User: This nanobody is designed against a DUF1902 domain-containing protein from Gammaproteobacteria. How does it sit?

Target: MKKTFNLDHPKIKVPRVVDSVKHEIRKFLKKERKKPLPSDTKYWGFDCRCGQSEEAAAVVELPLLMETIDDLVANNVMTIYVEITAKAVKVEDSPR

Starting nanobody: EVQLVESGGGTVQPGGSLRLSCEVSGTTGDIERMGWDRQAPGKQRELVATINSGGSTNYADSVKGRFAISRDKDKNTVYLEMNNLKPEDTAVYYCDVLTVNEERLKETYSWGQGTQVTVSS

Here is the predicted structure of the unmutated complex.
Amino acid sequence: MKKTFNLDHPKIKVPRVVDSVKHEIRKFLKKERKKPLPSDTKYWGFDCRCGQSEEAAAVVELPLLMETIDDLVANNVMTIYVEITAKAVKVEDSPR
Amino acid sequence: EVQLVESGGGTVQPGGSLRLSCEVSGTTGDIERMGWDRQAPGKQRELVATINSGGSTNYADSVKGRFAISRDKDKNTVYLEMNNLKPEDTAVYYCDVLTVNEERLKETYSWGQGTQVTVSS
Repeated sequence: MKKTFNLDHPKIKVPRVVDSVKHEIRKFLKKERKKPLPSDTKYWGFDCRCGQSEEAAAVVELPLLMETIDDLVANNVMTIYVEITAKAVKVEDSPR
Repeated sequence: EVQLVESGGGTVQPGGSLRLSCEVSGTTGDIERMGWDRQAPGKQRELVATINSGGSTNYADSVKGRFAISRDKDKNTVYLEMNNLKPEDTAVYYCDVLTVNEERLKETYSWGQGTQVTVSS
């Protein structure tokens, strides 16, 4: 996923738009996890970037993505870029 | 705390069969993927088989057509049916599980202590 979300909606309040953004992210991750694995791959992992624009986006750990979105909203950022890239986690790269 | 208990290992002759089981308990999220790795002494770990929550499977080329992974839909238990076993299949077999907490977007990977499979004439 490489997507810019506009939180400024003429009829929908910002918290509800943010909930829709978060739902779209969860749906995307669920879909990606179901995709067939390449050979020697244990599972799909994810690299994330998030910020007010593609140029300003920073690397963020997946468990911190939703908090990062909330922090941007709390700082009155009305456009949020989210980048989520699936990566194959191989046997040699897994925690064991 | 997640607990994985492997069983079903043992010693068999070449061409023999074994069925491994792994029961998973103590999970705090949804099980997305279960699987089996193996490691022989002095060798690197090798992926054997995986099964995801939708039933999609993945196998190492070295075991395709001989091994079958499955899970019990009523339990958090994964199985590995091993047929036509070869001396090269001798290893410690480890069960593993990936759990996902969708609310927190947290992926947790856990593994068992292993069960020995020995294929010898």

Expert: With each chain numbered sequentially, the binder's CDR3 lies against the target's helices and a strand carrying Lys42 and Tyr43. CDR1 and CDR2 meet the target around Lys34, while framework residues reach its C-terminal tail at Arg96. All structures and binding effects here are computed and would need experimental confirmation.

User: The binder's CDR1 Glu32 touches target Arg33 and forms a salt bridge with Lys34. Does the E32L mutant gain or lose affinity?

Expert: It is predicted to lose a great deal. Leucine still touches Arg33 but cannot pair with Lys34. This basic stretch probably prefers an acidic neighbour.

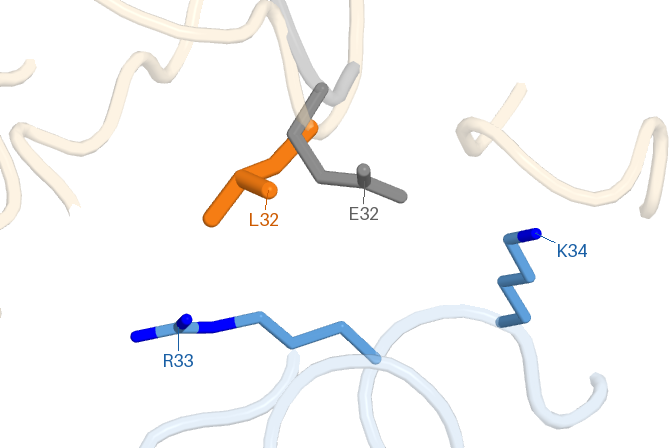
E32L beside target Arg33 and Lys34, with the old side chain gray, the new one orange and target residues blue. These views use one predicted model apiece and draw its polar contacts as dashes; the text follows the consensus of the predictions, so the two can differ.

User: In CDR3, Leu105 nestles against target Leu29, Leu62, Leu65 and Met66. Does L105Y make a weaker binder?

Expert: Yes, far weaker in the prediction. Tyrosine keeps Met66 and hydrogen-bonds to target Arg26, but leaves the leucines. Its ring seems a poor fit for this hydrophobic pocket.

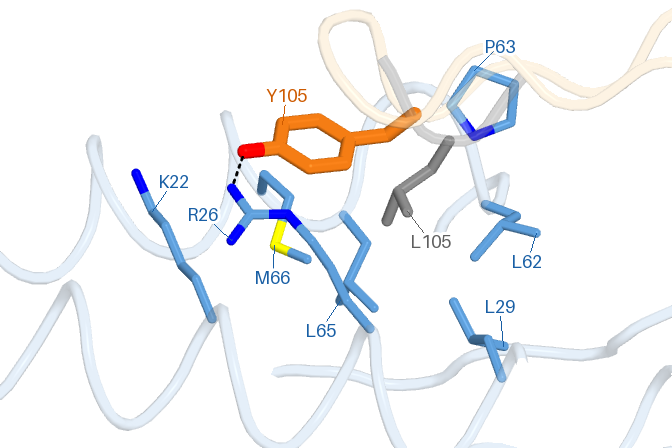
L105Y with target Arg26, Leu29, Leu62, Leu65 and Met66.

User: CDR3's Val100 rests on target Arg33. How does V100A affect the favourability of binding?

Expert: Computed favourability goes down. Alanine still reaches Arg33, but presumably covers less of its hydrocarbon stem.

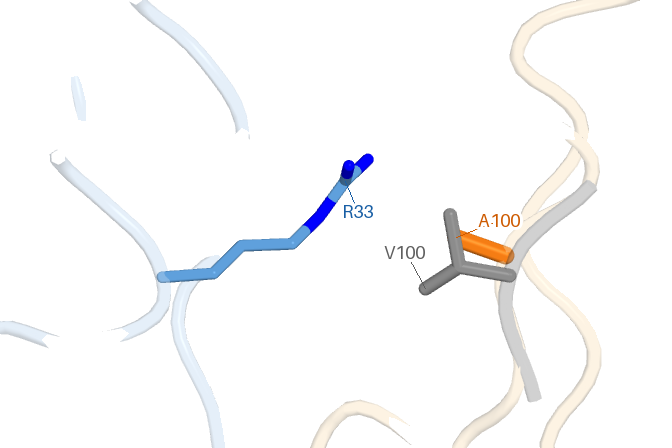
V100A beside target Arg33.

User: Tyr109 in CDR3 hydrogen-bonds to target Lys42 and lies against Lys42, Tyr43 and Pro95. Is Y109R an upgrade or a downgrade?

Expert: A predicted downgrade. Arginine retains only Tyr43. Losing the ring and putting positive charge near Lys42 probably both hurt.

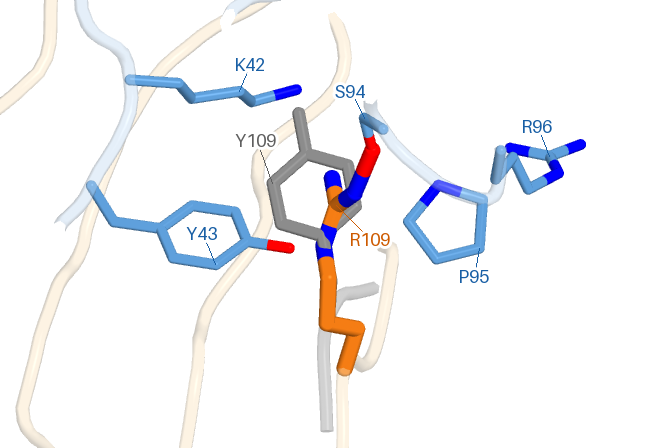
Y109R with target Lys42, Tyr43 and Pro95.

User: Glu32 pairs with target Lys34, and CDR3's Glu103 makes a backbone hydrogen bond to target Arg26. What's the outcome of E32D with E103W?

Expert: No meaningful shift is predicted, so the parent sequence stays. Asp32 keeps the charge but loses the salt bridge; Trp103 keeps the backbone bond and leans on Arg26. The effects may cancel, or charge at 32 may matter more than that particular bridge.

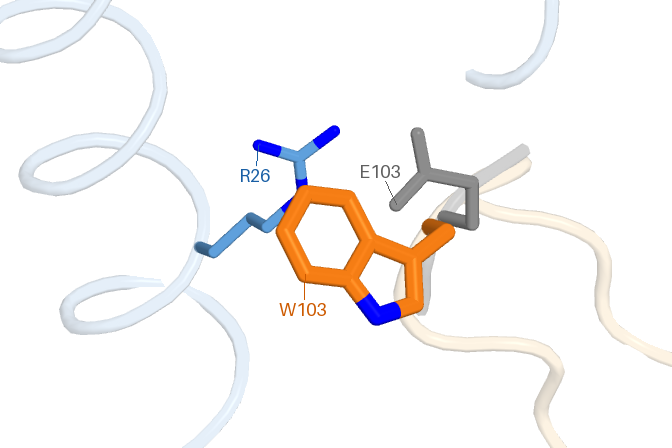
E103W beside target Arg26.

User: Asp96 in CDR3 forms a salt bridge with target Lys42. Would you expect D96E to destabilise the complex?

Expert: No, predicted stability is about the same, and Asp96 stays. Glutamate preserves the bridge, so either acid seems to serve.

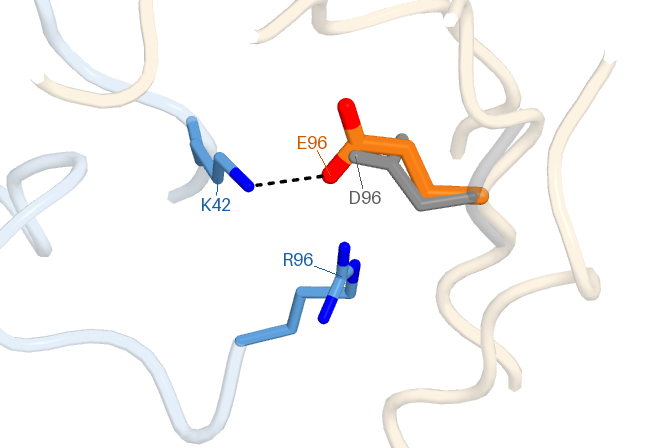
D96E with target Lys42 and Arg96.

User: Asp96 and Tyr109 engage target Lys42, and Leu105 fills the pocket. Tell me whether D96L, L105A and Y109H together gain or lose affinity.

Expert: Predicted affinity falls sharply, and no reliable binding arrangement emerges. Altering three contact points may be too much, though their shares cannot be separated.

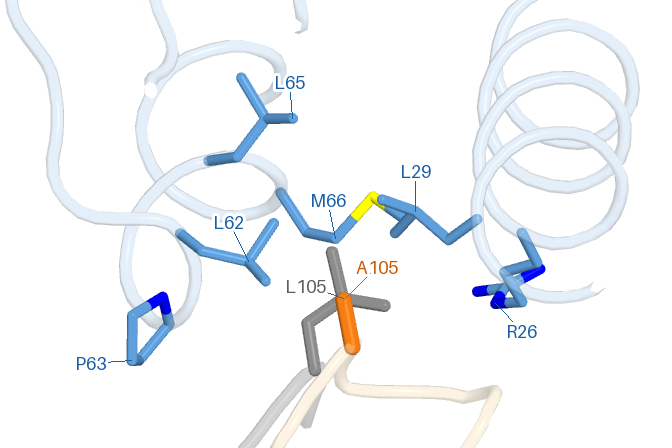
L105A with target Leu29, Leu62, Leu65 and Met66.

User: Back to Val100, on target Arg33. Does V100G weaken binding?

Expert: Yes, greatly, in the model. Glycine makes no lasting target contact and may loosen the loop. From valine to alanine to glycine, less side chain means poorer predicted binding.

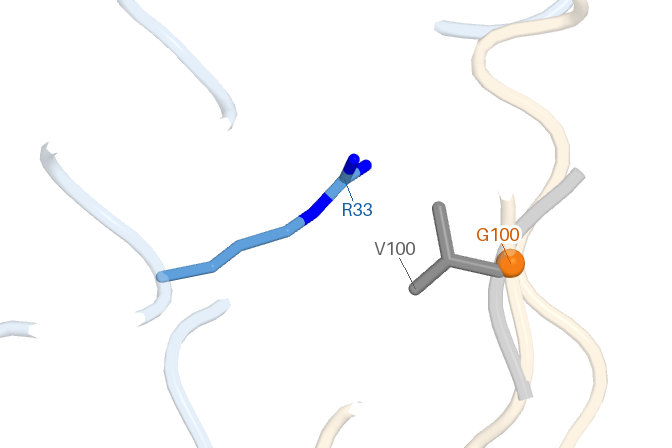
V100G beside target Arg33.

User: CDR3's Glu107 touches target Arg33 and forms a salt bridge with it. How does E107Q affect favourability?

Expert: It goes up in the prediction, and this mutant becomes the parent sequence. Glutamine hydrogen-bonds to target Arg33 and the Trp44 backbone, and contacts Phe46. Its amide can donate hydrogen bonds, which likely suits the strand better than a carboxylate. The binder's own Arg33 also gains contact with target Lys42.

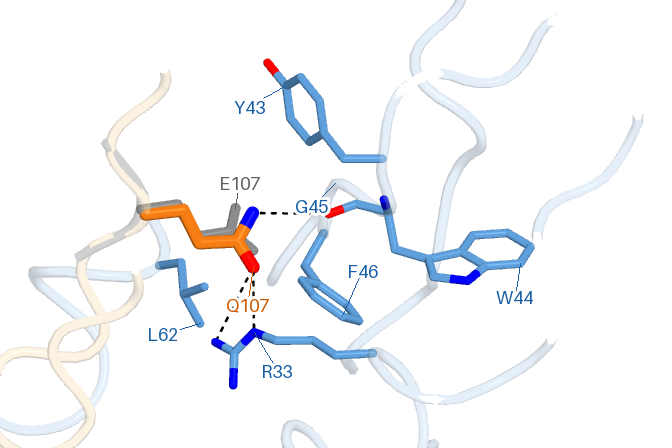
E107Q with target Arg33, Trp44 and Phe46.

User: The binder's CDR1 Arg33 touches target Leu37, Lys42 and Tyr43. Leu98 in CDR3 also meets Tyr43, as does Tyr109. Are R33Y, L98Y and Y109V together an upgrade or a downgrade?

Expert: A large predicted downgrade. Tyr33 adds hydrogen bonds to the target backbone and Tyr98 keeps Tyr43, but Val109 only grazes it. Losing Tyr109's contacts is a plausible cause, though not an isolated one.

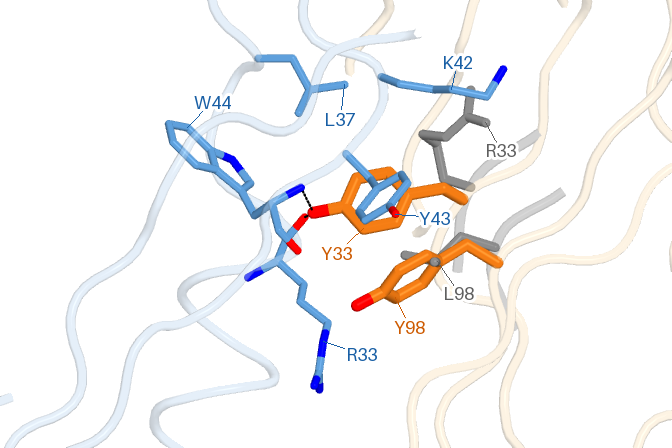
R33Y and L98Y with target Arg33, Leu37, Tyr43 and Trp44.

User: Binder Arg33 and Leu98 share target Tyr43, while Glu103's backbone holds target Arg26. What's the outcome of R33E, L98E and E103D?

Expert: A steep predicted reduction, with the binder's placement left uncertain. Acids at 33 and 98 may be unwelcome against Leu37 and Tyr43, despite the basic residues nearby.

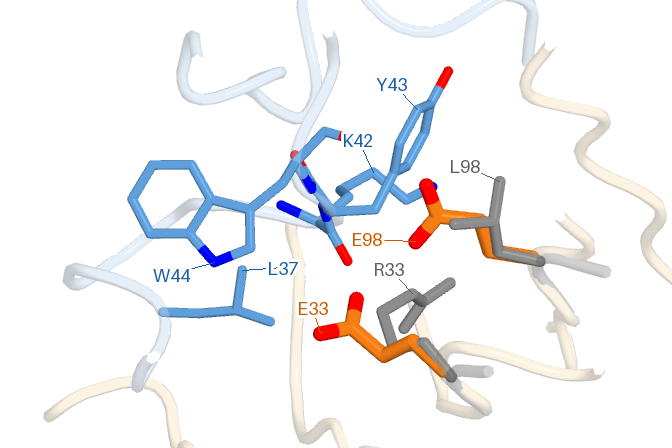
R33E and L98E, laid onto the parent's pose, with target Leu37, Lys42 and Tyr43.

User: Glu32 now touches only target Arg33, Leu98 rests on Tyr43, and CDR3's Arg104 brushes Pro63. Would E32G, L98F and R104G destabilise the complex?

Expert: Yes, it is likely much destabilised, and the model settles on no dependable pose. The glycines could slacken both loops, but no single mutation can be blamed.

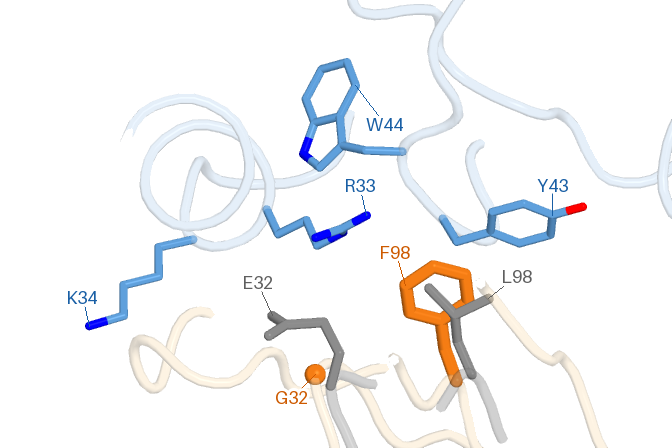
L98F and E32G with target Arg33, Lys34 and Tyr43.

User: Binder Arg33 hydrogen-bonds to target Lys42's backbone and touches Leu37 and Tyr43; Glu103 bonds to target Arg26. Does R33V with E103W gain or lose affinity?

Expert: It gains predicted affinity, and both mutations enter the parent sequence. Val33 touches just Leu37, while Trp103 keeps the backbone bond and lies against Arg26. Removing positive charge near Lys42 and adding a ring against Arg26 may each help; neither is tested alone.

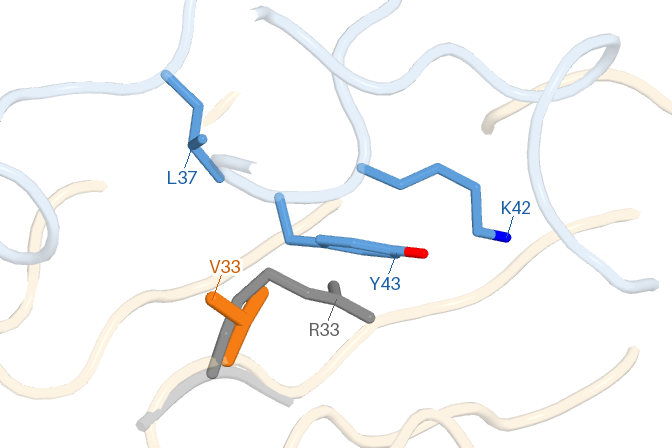
R33V with target Leu37, Lys42 and Tyr43.

User: CDR2's Asn52 hydrogen-bonds to target Lys34's backbone, Leu98 contacts Tyr43, and Arg104 skims Pro63. Do N52G, L98R and R104E make a weaker binder?

Expert: Yes, weaker by prediction. Gly52 loses the bond, while Arg98 and Glu104 keep similar contacts. The binder's Gln107 also lets go of target Trp44, and Leu105 of Leu65, so the cost may be spread out.

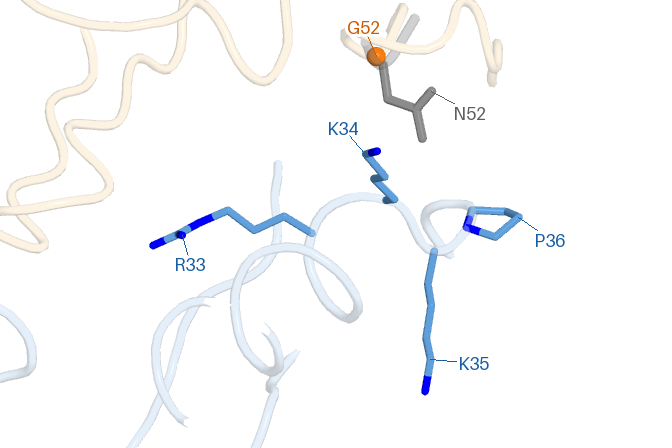
N52G near target Lys34, Lys35 and Pro36.

User: Leu105 still occupies the target's hydrophobic pocket. How does L105D affect favourability?

Expert: The computed favourability drops. Aspartate forms a salt bridge with target Arg26 and keeps Met66, but abandons the leucines, and the backbone bonds from binder Glu102 and Trp103 to Arg26 disappear. As with tyrosine, a polar contact apparently cannot replace filling the pocket.

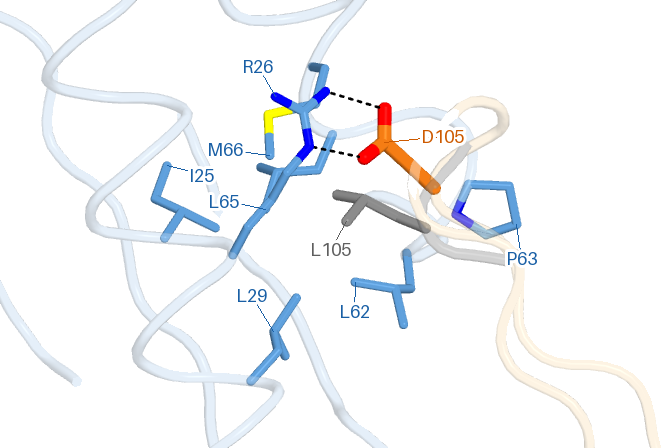
L105D with target Arg26, Leu29, Leu62, Leu65 and Met66.

User: CDR1's Asp30 and CDR2's Gly54 have no persistent target contacts, and CDR3's Lys106 hardly reaches Pro63. Are D30P, G54V and K106I an upgrade or a downgrade?

Expert: A predicted upgrade, and all three join the parent sequence. Val54 settles against target Lys34 and Ile106 against Pro63, while Pro30 stays clear. Added nonpolar contact probably helps, and proline might stiffen CDR1, but the credit belongs to the set.

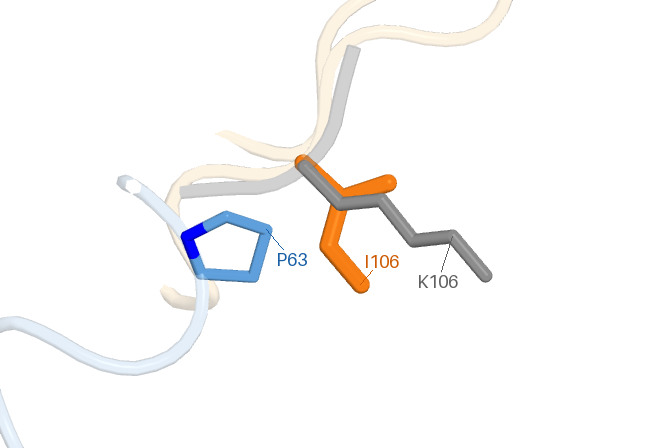
K106I beside target Pro63.

User: Thr50 in CDR2 contacts target Leu37. What's the outcome of T50V?

Expert: No meaningful predicted shift, so Thr50 stays. Valine makes the same contact, suggesting that shape matters more here than the hydroxyl.

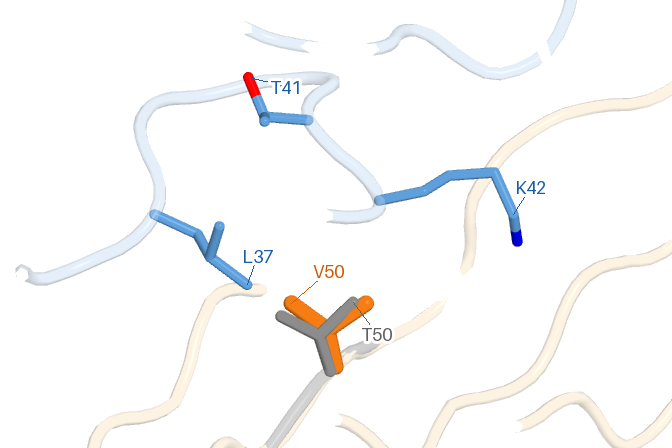
T50V with target Leu37, Thr41 and Lys42.

User: Which design comes out best?

Expert: The one carrying D30P, R33V, G54V, E103W, K106I and E107Q, which is predicted to bind far better than the start, with a confidently modelled interface.

Final sequence: EVQLVESGGGTVQPGGSLRLSCEVSGTTGPIEVMGWDRQAPGKQRELVATINSVGSTNYADSVKGRFAISRDKDKNTVYLEMNNLKPEDTAVYYCDVLTVNEWRLIQTYSWGQGTQVTVSS

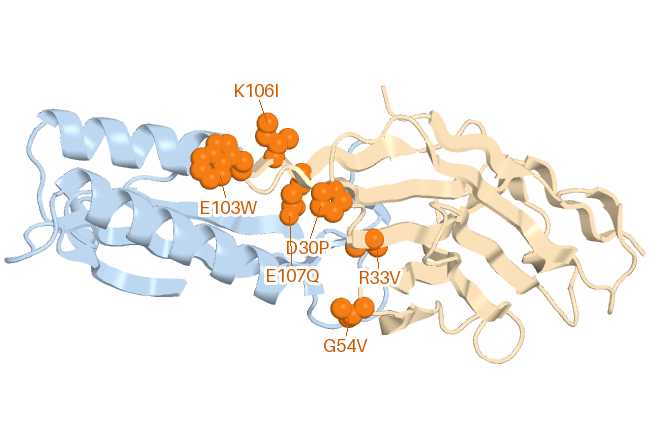
The final complex, with the target pale blue, the binder pale orange and side chains that differ from the start as orange spheres.

User: What does this target want from a binder?

Expert: The predictions favour leucine at binder position 105 for the hydrophobic pocket, valine at 100 against target Arg33, and tyrosine at 109 against Lys42, Tyr43 and Pro95. They favour glutamine at 107 for the Trp44 backbone, and keeping acids at 32 and 96, near target Lys34 and Lys42.

The binder's Val33, Val54, Trp103 and Ile106 add nonpolar surface, though they are supported only in combinations. Leu98 and Asn52 look worth keeping, on similarly indirect evidence. Framework Asp37, Arg45, Tyr94 and Trp111 hold the target's tail but go untested.

The predictions argue against shrinking Val100, putting a bulky ring or an acid at 105, making 32 hydrophobic, or placing arginine at 109. Although this surface is rich in basic residues, a salt bridge is not automatically the best contact: close nonpolar fit and backbone hydrogen bonds often appear to serve it better.